# Side-chain swaps in a minibinder for an rRNA adenine methyltransferase

The target was a Bacteroidota protein annotated as an rRNA adenine methyltransferase, possibly just one domain of it. Its binding site was mostly helical, with adjoining loops.

Target sequence: MFFDPENHVVKLCAEGITFEGEPEKAGLYYLMAWEAATNNEERFIAAHYVARIQPSALEKLKWDQIALTEALSVDKEYLKAAYPSLYLNLGKCHEDLSNFEAATEHYQQGLTFSDYLKDDGYGKMVKMRLESGLKRVSPKTST

Starting minibinder, 83 residues: QVPFILADMFNLGTREAKEAVIAFDKATIKVYERRLKELEKELEENKDSDSDAVKEAKLEYKLIKQALEETKARKEKIEKELQ

Predicted structure:
């Protein structure tokens, strides 16, 4: 079952998107969505969008970790198509914080779910970014 | 940053769902266009290079261009359904 388009959290995130050029304003809608969330799926959606406008890698990591944890807790087949992107975002956050071992682990995990990606421009781009990220950070990790 | 994936997960049975997807697609298009401009600048500045970084930038450009065209097509299709 896909997302309910009448869902209040979804509507708030959709409204926030219309203010993309004003990140502080968009963030107010995303935080309202987070406060309104009542289940794992809603928390995943809201946290993903809150992370998007955070100003630092540390704050992005916090919210992207919430988004992944909540998405995994839903544990539905249709959400596995989002896992590569969630792991990509976390890998990038860890890389930006010089947490190269964690970055490697997240990029690798994203690739293990890459078969859930559609064979389209977005899916190919996510897979390419996971591969490139792994290539960048693997030499920097201790074995 | 990874573009919005949420738009692929909507049930498009209602006007509100279609309007939400259009809003997400508009934002995604802006993200892709920004990234393409960055890549165009990088590739022009390095047009005589065959480094691994340049090869990766060329591949990223191709894939984001494809994703941009696909996103525009979805947005346009949904907009026509609402007319």

The binder's opening loop lay against target Phe3, Tyr49, Leu88 and Tyr122. Its first helix covered target Ala14 and Ile17, while its second ran along the target from Asp120 to Lys135.

All structures and binding effects described here were inferred by computation, not observed in experiments. Each candidate was built from, and compared with, the best design so far, called the template. Swaps always refer to binder residues.

## 1. Positions 23, 60 and 66

With tyrosine in place of Ala23, aspartate in place of Glu60 and tryptophan in place of Gln66, predicted affinity fell sharply. On the first helix, Tyr23 hydrogen-bonded to target Glu15. On the second, Trp66 reached target Lys124, while the shorter Asp60 kept its salt bridge to target Arg129 but left Met128. Binder Phe24 also lost target Tyr49. The bulky rings may have unsettled the fit, though no swap was isolated.

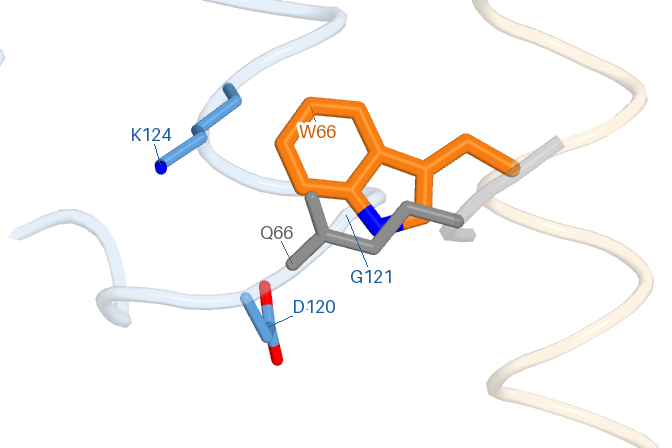
Tryptophan (orange) in place of Gln66 (gray), with target Asp120, Gly121 and Lys124 (blue). Only one of the repeated predictions is pictured each time, with dashes for its possible hydrogen bonds; the text counts only contacts that most of the models share.

## 2. Position 4

Leucine in place of Phe4 was predicted to boost binding. In the opening loop, phenylalanine had rested against target Tyr49. Leucine instead nestled among target Phe44, His48 and Ala82, and its backbone hydrogen-bonded to His48 and Tyr49. The smaller, branched side chain probably let the loop sit more snugly. This candidate became the template.

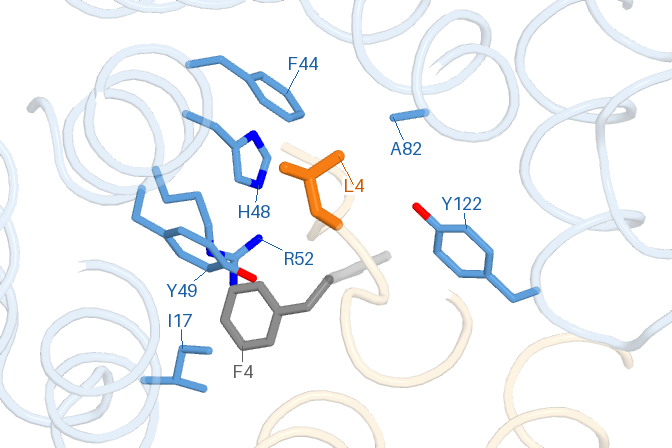
Leucine in place of Phe4, with target residues including Phe44, His48, Tyr49 and Ala82.

## 3. Position 21

Alanine in place of Val21 gave higher predicted affinity and was carried forward. Neither residue, on the first helix, touched the target consistently, so the contacts offered no explanation.

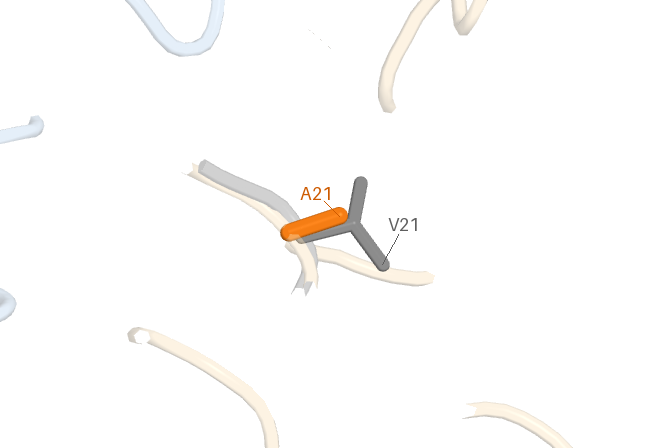
Alanine in place of Val21, with no target residue near enough to draw.

## 4. Positions 4, 10 and 63

Phenylalanine in place of Leu4, lysine in place of Phe10 and tyrosine in place of Leu63 left predicted affinity about level. Phe4 exchanged leucine's niche for target Ile17, Tyr49 and Arg52. Lys10 gave up target Pro5 and Val10 but made a backbone hydrogen bond with target Phe3, and Tyr63 kept leucine's partners. Gains and losses may have cancelled. The template stayed.

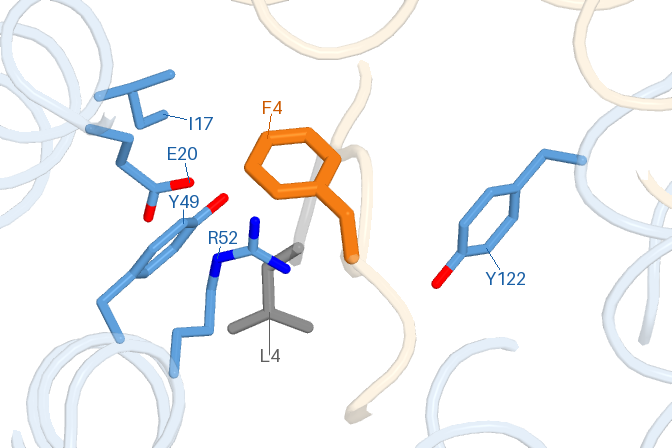
Phenylalanine in place of Leu4 near target Ile17, Tyr49 and Arg52, with the old binder overlaid on the new pose.

## 5. Positions 4, 56 and 60

This candidate had glutamine in place of Leu4, leucine in place of Glu56 and aspartate in place of Glu60, and its predicted affinity was far lower. Gln4 lost leucine's packing and backbone hydrogen bonds, only grazing target Tyr122. Leu56 forfeited a salt bridge to target Arg136, although Asp60 gained one to target Arg129. A polar amide plausibly suited the hydrophobic niche poorly, but the helix swaps could also have contributed.

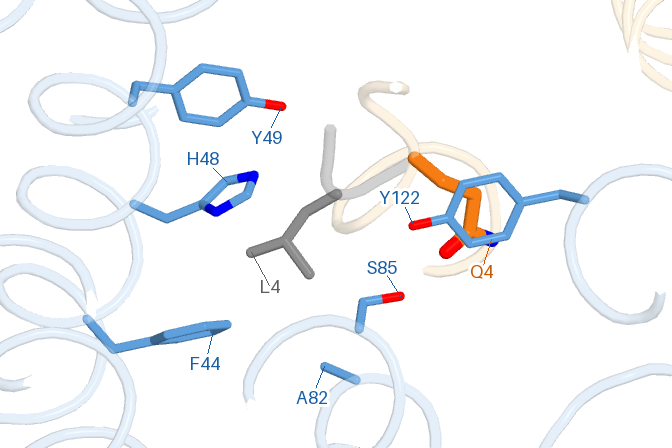
Glutamine in place of Leu4, with target Phe44, His48, Ala82 and Tyr122.

## 6. Positions 5, 10 and 16

Together, arginine in place of Ile5, isoleucine in place of Phe10 and tyrosine in place of Glu16 were predicted to diminish binding greatly. Arg5 formed a salt bridge with target Asp120, and Tyr16 removed a negative charge beside target Glu6. However, Ile10 touched only target Pro5, where phenylalanine had also covered Phe3 and Val10, and binder Leu4 lost its bond to target Tyr49. A looser loop may have outweighed better charge pairing.

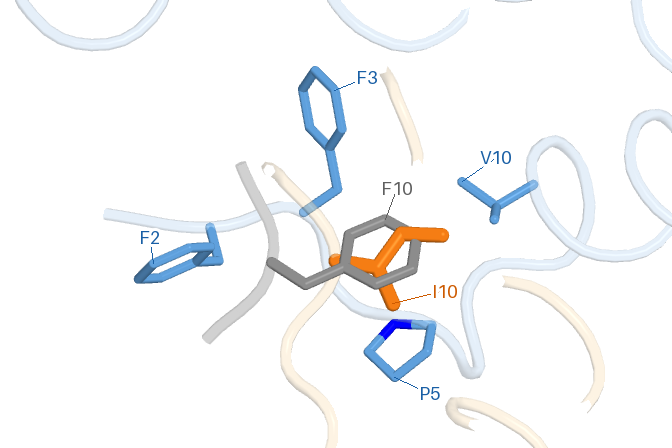
Isoleucine in place of Phe10, with target Phe2, Phe3, Pro5 and Val10.

## 7. Position 8

Tyrosine in place of Asp8 lowered predicted affinity. It replaced a like-charge encounter with target Asp120 by a hydrogen bond and leaned on target Lys118. Yet binder Pro3 lost its backbone bond to target Tyr122, and binder Val2 and Leu4 each shed some packing, suggesting that the ring disturbed the rest of the loop.

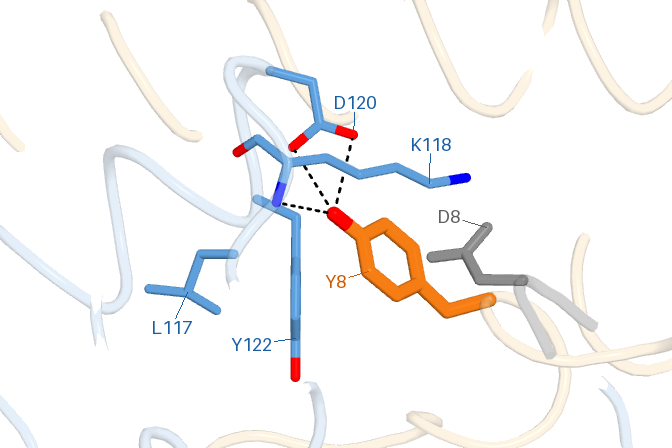
Tyrosine in place of Asp8, with target Lys118, Asp120 and Tyr122.

## 8. Position 5

With aspartate in place of Ile5, predicted affinity fell. Both residues touched target Tyr122, but a small, charged group probably covered that ring less well than a hydrocarbon did. The backbone bond from binder Leu4 to target Tyr49 also disappeared.

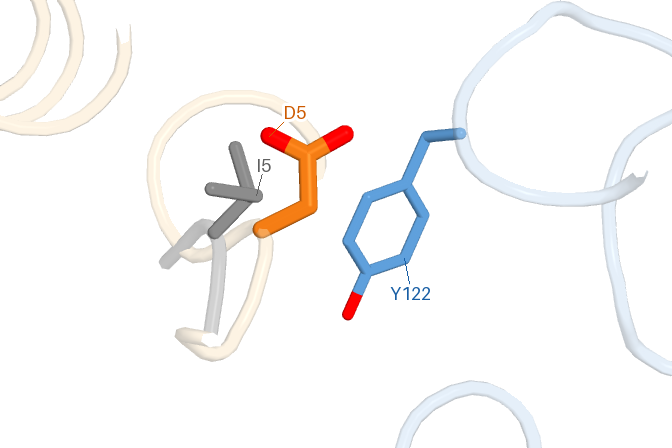
Aspartate in place of Ile5, beside target Tyr122.

## 9. Position 63

Glutamine in place of Leu63 made little difference to predicted affinity and was not kept. It preserved contact with target Lys124, Met125 and Met128 and added a hydrogen bond to the Lys124 backbone. That bond may merely have repaid the cost of taking an amide out of water.

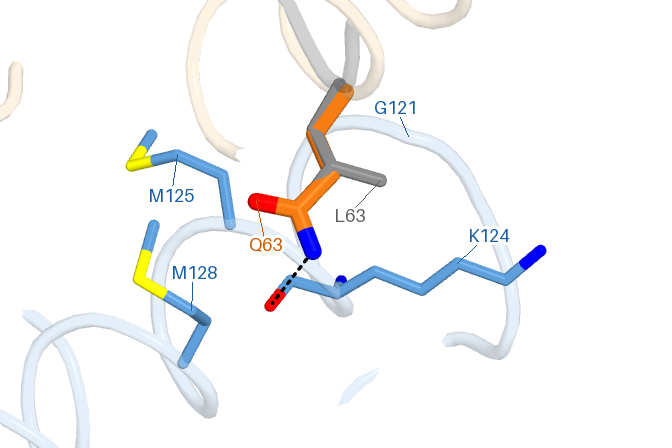
Glutamine in place of Leu63, with target Lys124, Met125 and Met128.

## 10. Positions 2, 5 and 8

Alanine in place of Val2, asparagine in place of Ile5 and glycine in place of Asp8 yielded lower predicted affinity. Ala2 kept the backbone bond to target Asn89 but lost valine's contacts with target Ser85, Leu88 and Met125. Asn5 still met target Tyr122, while Gly8 had no lasting partner. Less hydrophobic burial and a floppier loop were both plausible causes.

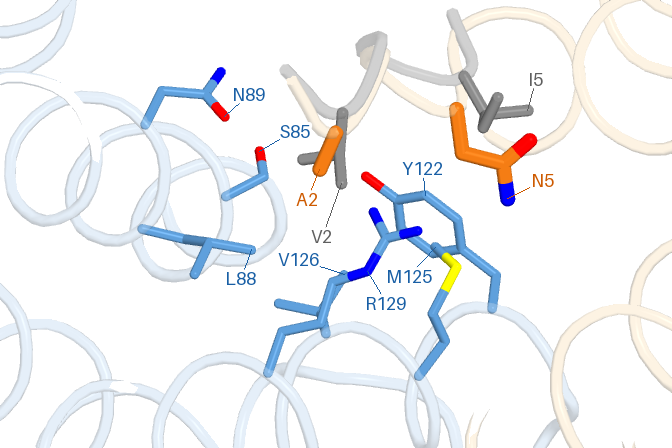
Alanine in place of Val2 and asparagine in place of Ile5, with target Leu88, Asn89, Tyr122 and Met125.

## 11. Positions 2, 8 and 67

A candidate with alanine in place of Val2, asparagine in place of Asp8 and glycine in place of Ala67 had lower predicted affinity. Valine's packing vanished again, and Asn8 lay against target Lys118. Gly67 only brushed target Gly121 and Tyr122, where alanine had fitted closely. Glycine also tends to destabilize helices, though its share of the effect was unresolved.

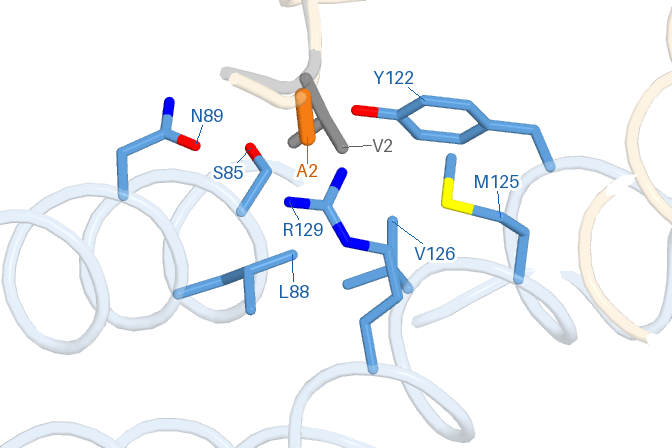
Alanine in place of Val2, with target Ser85, Leu88, Asn89 and Met125.

## 12. Positions 3, 9 and 17

With valine in place of Pro3, phenylalanine in place of Met9 and serine in place of Ala17, predicted affinity held roughly steady. All retained their earlier contacts, while Val3 added target Tyr49 and Phe9 added target Tyr78. The extra contact brought no evident benefit, and the template was retained.

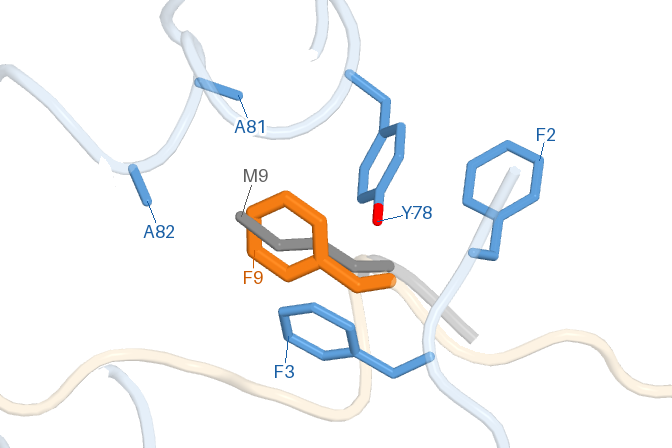
Phenylalanine in place of Met9, with target Phe3, Tyr78, Ala81 and Ala82.

## 13. Position 32

Phenylalanine in place of Tyr32 left predicted affinity essentially unchanged and was not adopted. Without its hydroxyl, this first-helix ring made fuller contact with target Tyr122, but binder Pro3 parted from target Arg52, perhaps offsetting the gain.

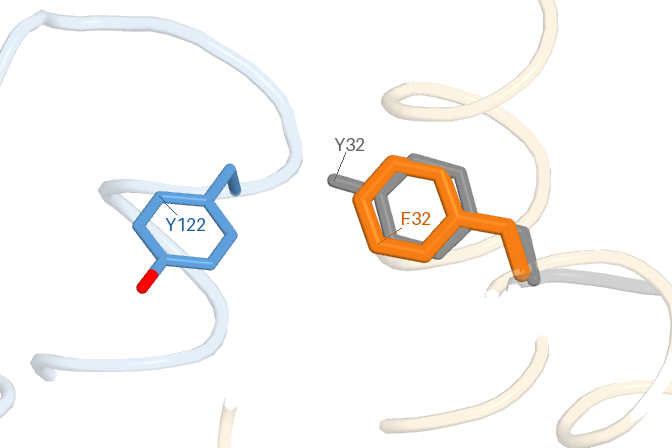
Phenylalanine in place of Tyr32, beside target Tyr122.

## 14. Position 4

Methionine in place of Leu4 was predicted to diminish binding. It kept the backbone hydrogen bonds and still met target Phe44 and His48, but no longer Ala82. Since both side chains are hydrophobic, leucine's advantage probably lay in its branched shape and lesser flexibility.

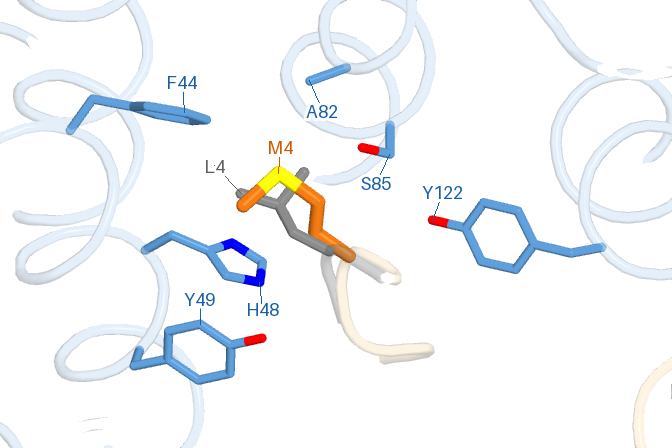
Methionine in place of Leu4, with target Phe44, His48, Tyr49 and Ala82.

## 15. Position 2

When alanine in place of Val2 was the only swap, predicted affinity fell. Ala2 retained target Leu88 and the backbone bond to target Asn89, but lost target Ser85 and Met125. Valine's extra carbons apparently filled useful space, which could partly account for candidates 10 and 11.

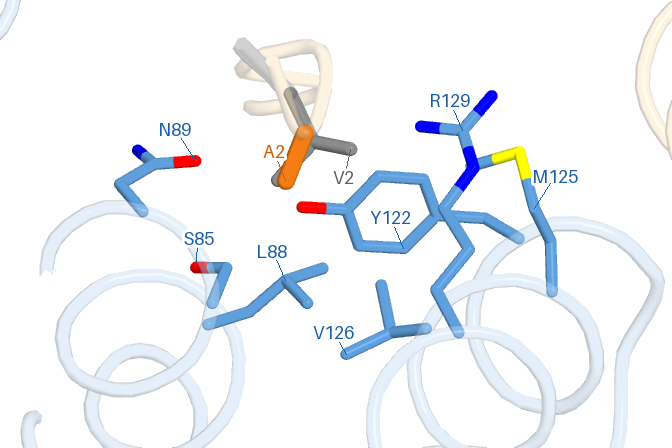
Alanine in place of Val2, near target Ser85, Leu88, Asn89 and Met125.

## 16. Positions 31, 63 and 78

With leucine in place of Val31, tyrosine in place of Leu63 and leucine in place of Ile78, predicted affinity rose. On the first helix, Leu31 settled against target Ile17, which the shorter valine had scarcely reached. Tyr63 kept target Lys124, Met125 and Met128, and position 78 remained off the interface. Binder Asp8 also gained a salt bridge to target Lys118. All three swaps were kept, with none individually credited.

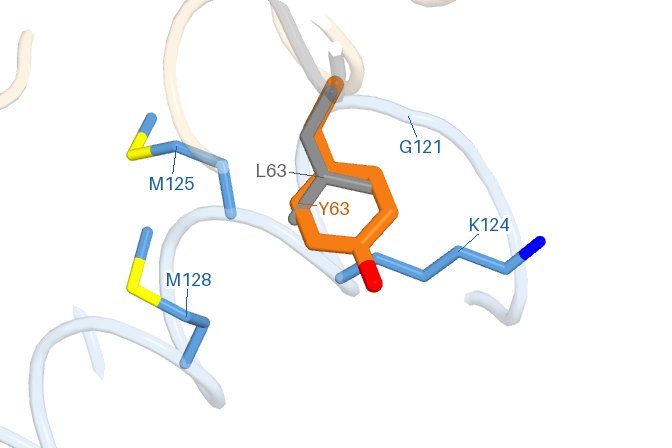
Tyrosine in place of Leu63, with target Gly121, Lys124, Met125 and Met128.

## What the predictions favored

Candidate 16 was the best overall, with far higher predicted affinity than the start. It differed by carrying Leu4, Ala21, Leu31, Tyr63 and Leu78.

Final sequence: QVPLILADMFNLGTREAKEAAIAFDKATIKLYERRLKELEKELEENKDSDSDAVKEAKLEYKYIKQALEETKARKEKLEKELQ

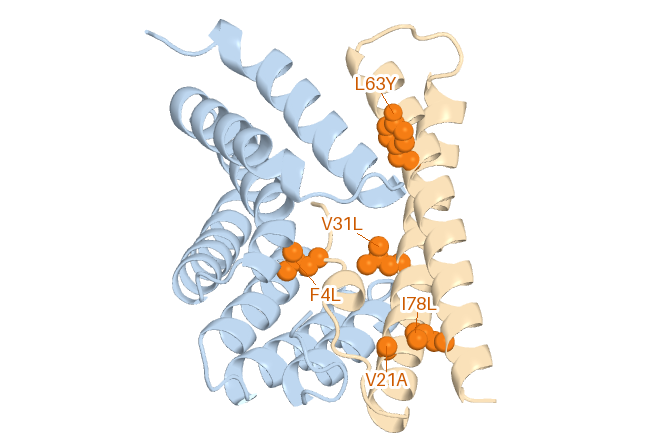
The final complex, with the target pale blue, the binder pale orange and side chains differing from the start as orange spheres.

The predictions favored an opening loop anchored by well-fitted hydrophobic side chains and backbone hydrogen bonds. Single swaps supported leucine at position 4 against target Phe44, His48 and Ala82, valine at 2 against target Leu88 and Met125, and isoleucine at 5 against target Tyr122. Binder Met9 and Phe10 covered the target's amino-terminal region, but neither was varied alone.

Along the helices, the favored design set Phe24 and Leu31 against target Ile17, Ala67 against target Gly121, and acidic Glu56 beside target Arg129 and Arg136, though their separate contributions were untested. Position 63 accepted leucine, glutamine or tyrosine, and alanine was preferred to valine at 21 for no visible reason.

The predictions argued against shrinking Val2, putting methionine or phenylalanine at 4, placing an acid at 5 or placing tyrosine at 8. They favored keeping the loop's close fit over adding a hydrogen bond or salt bridge at its expense.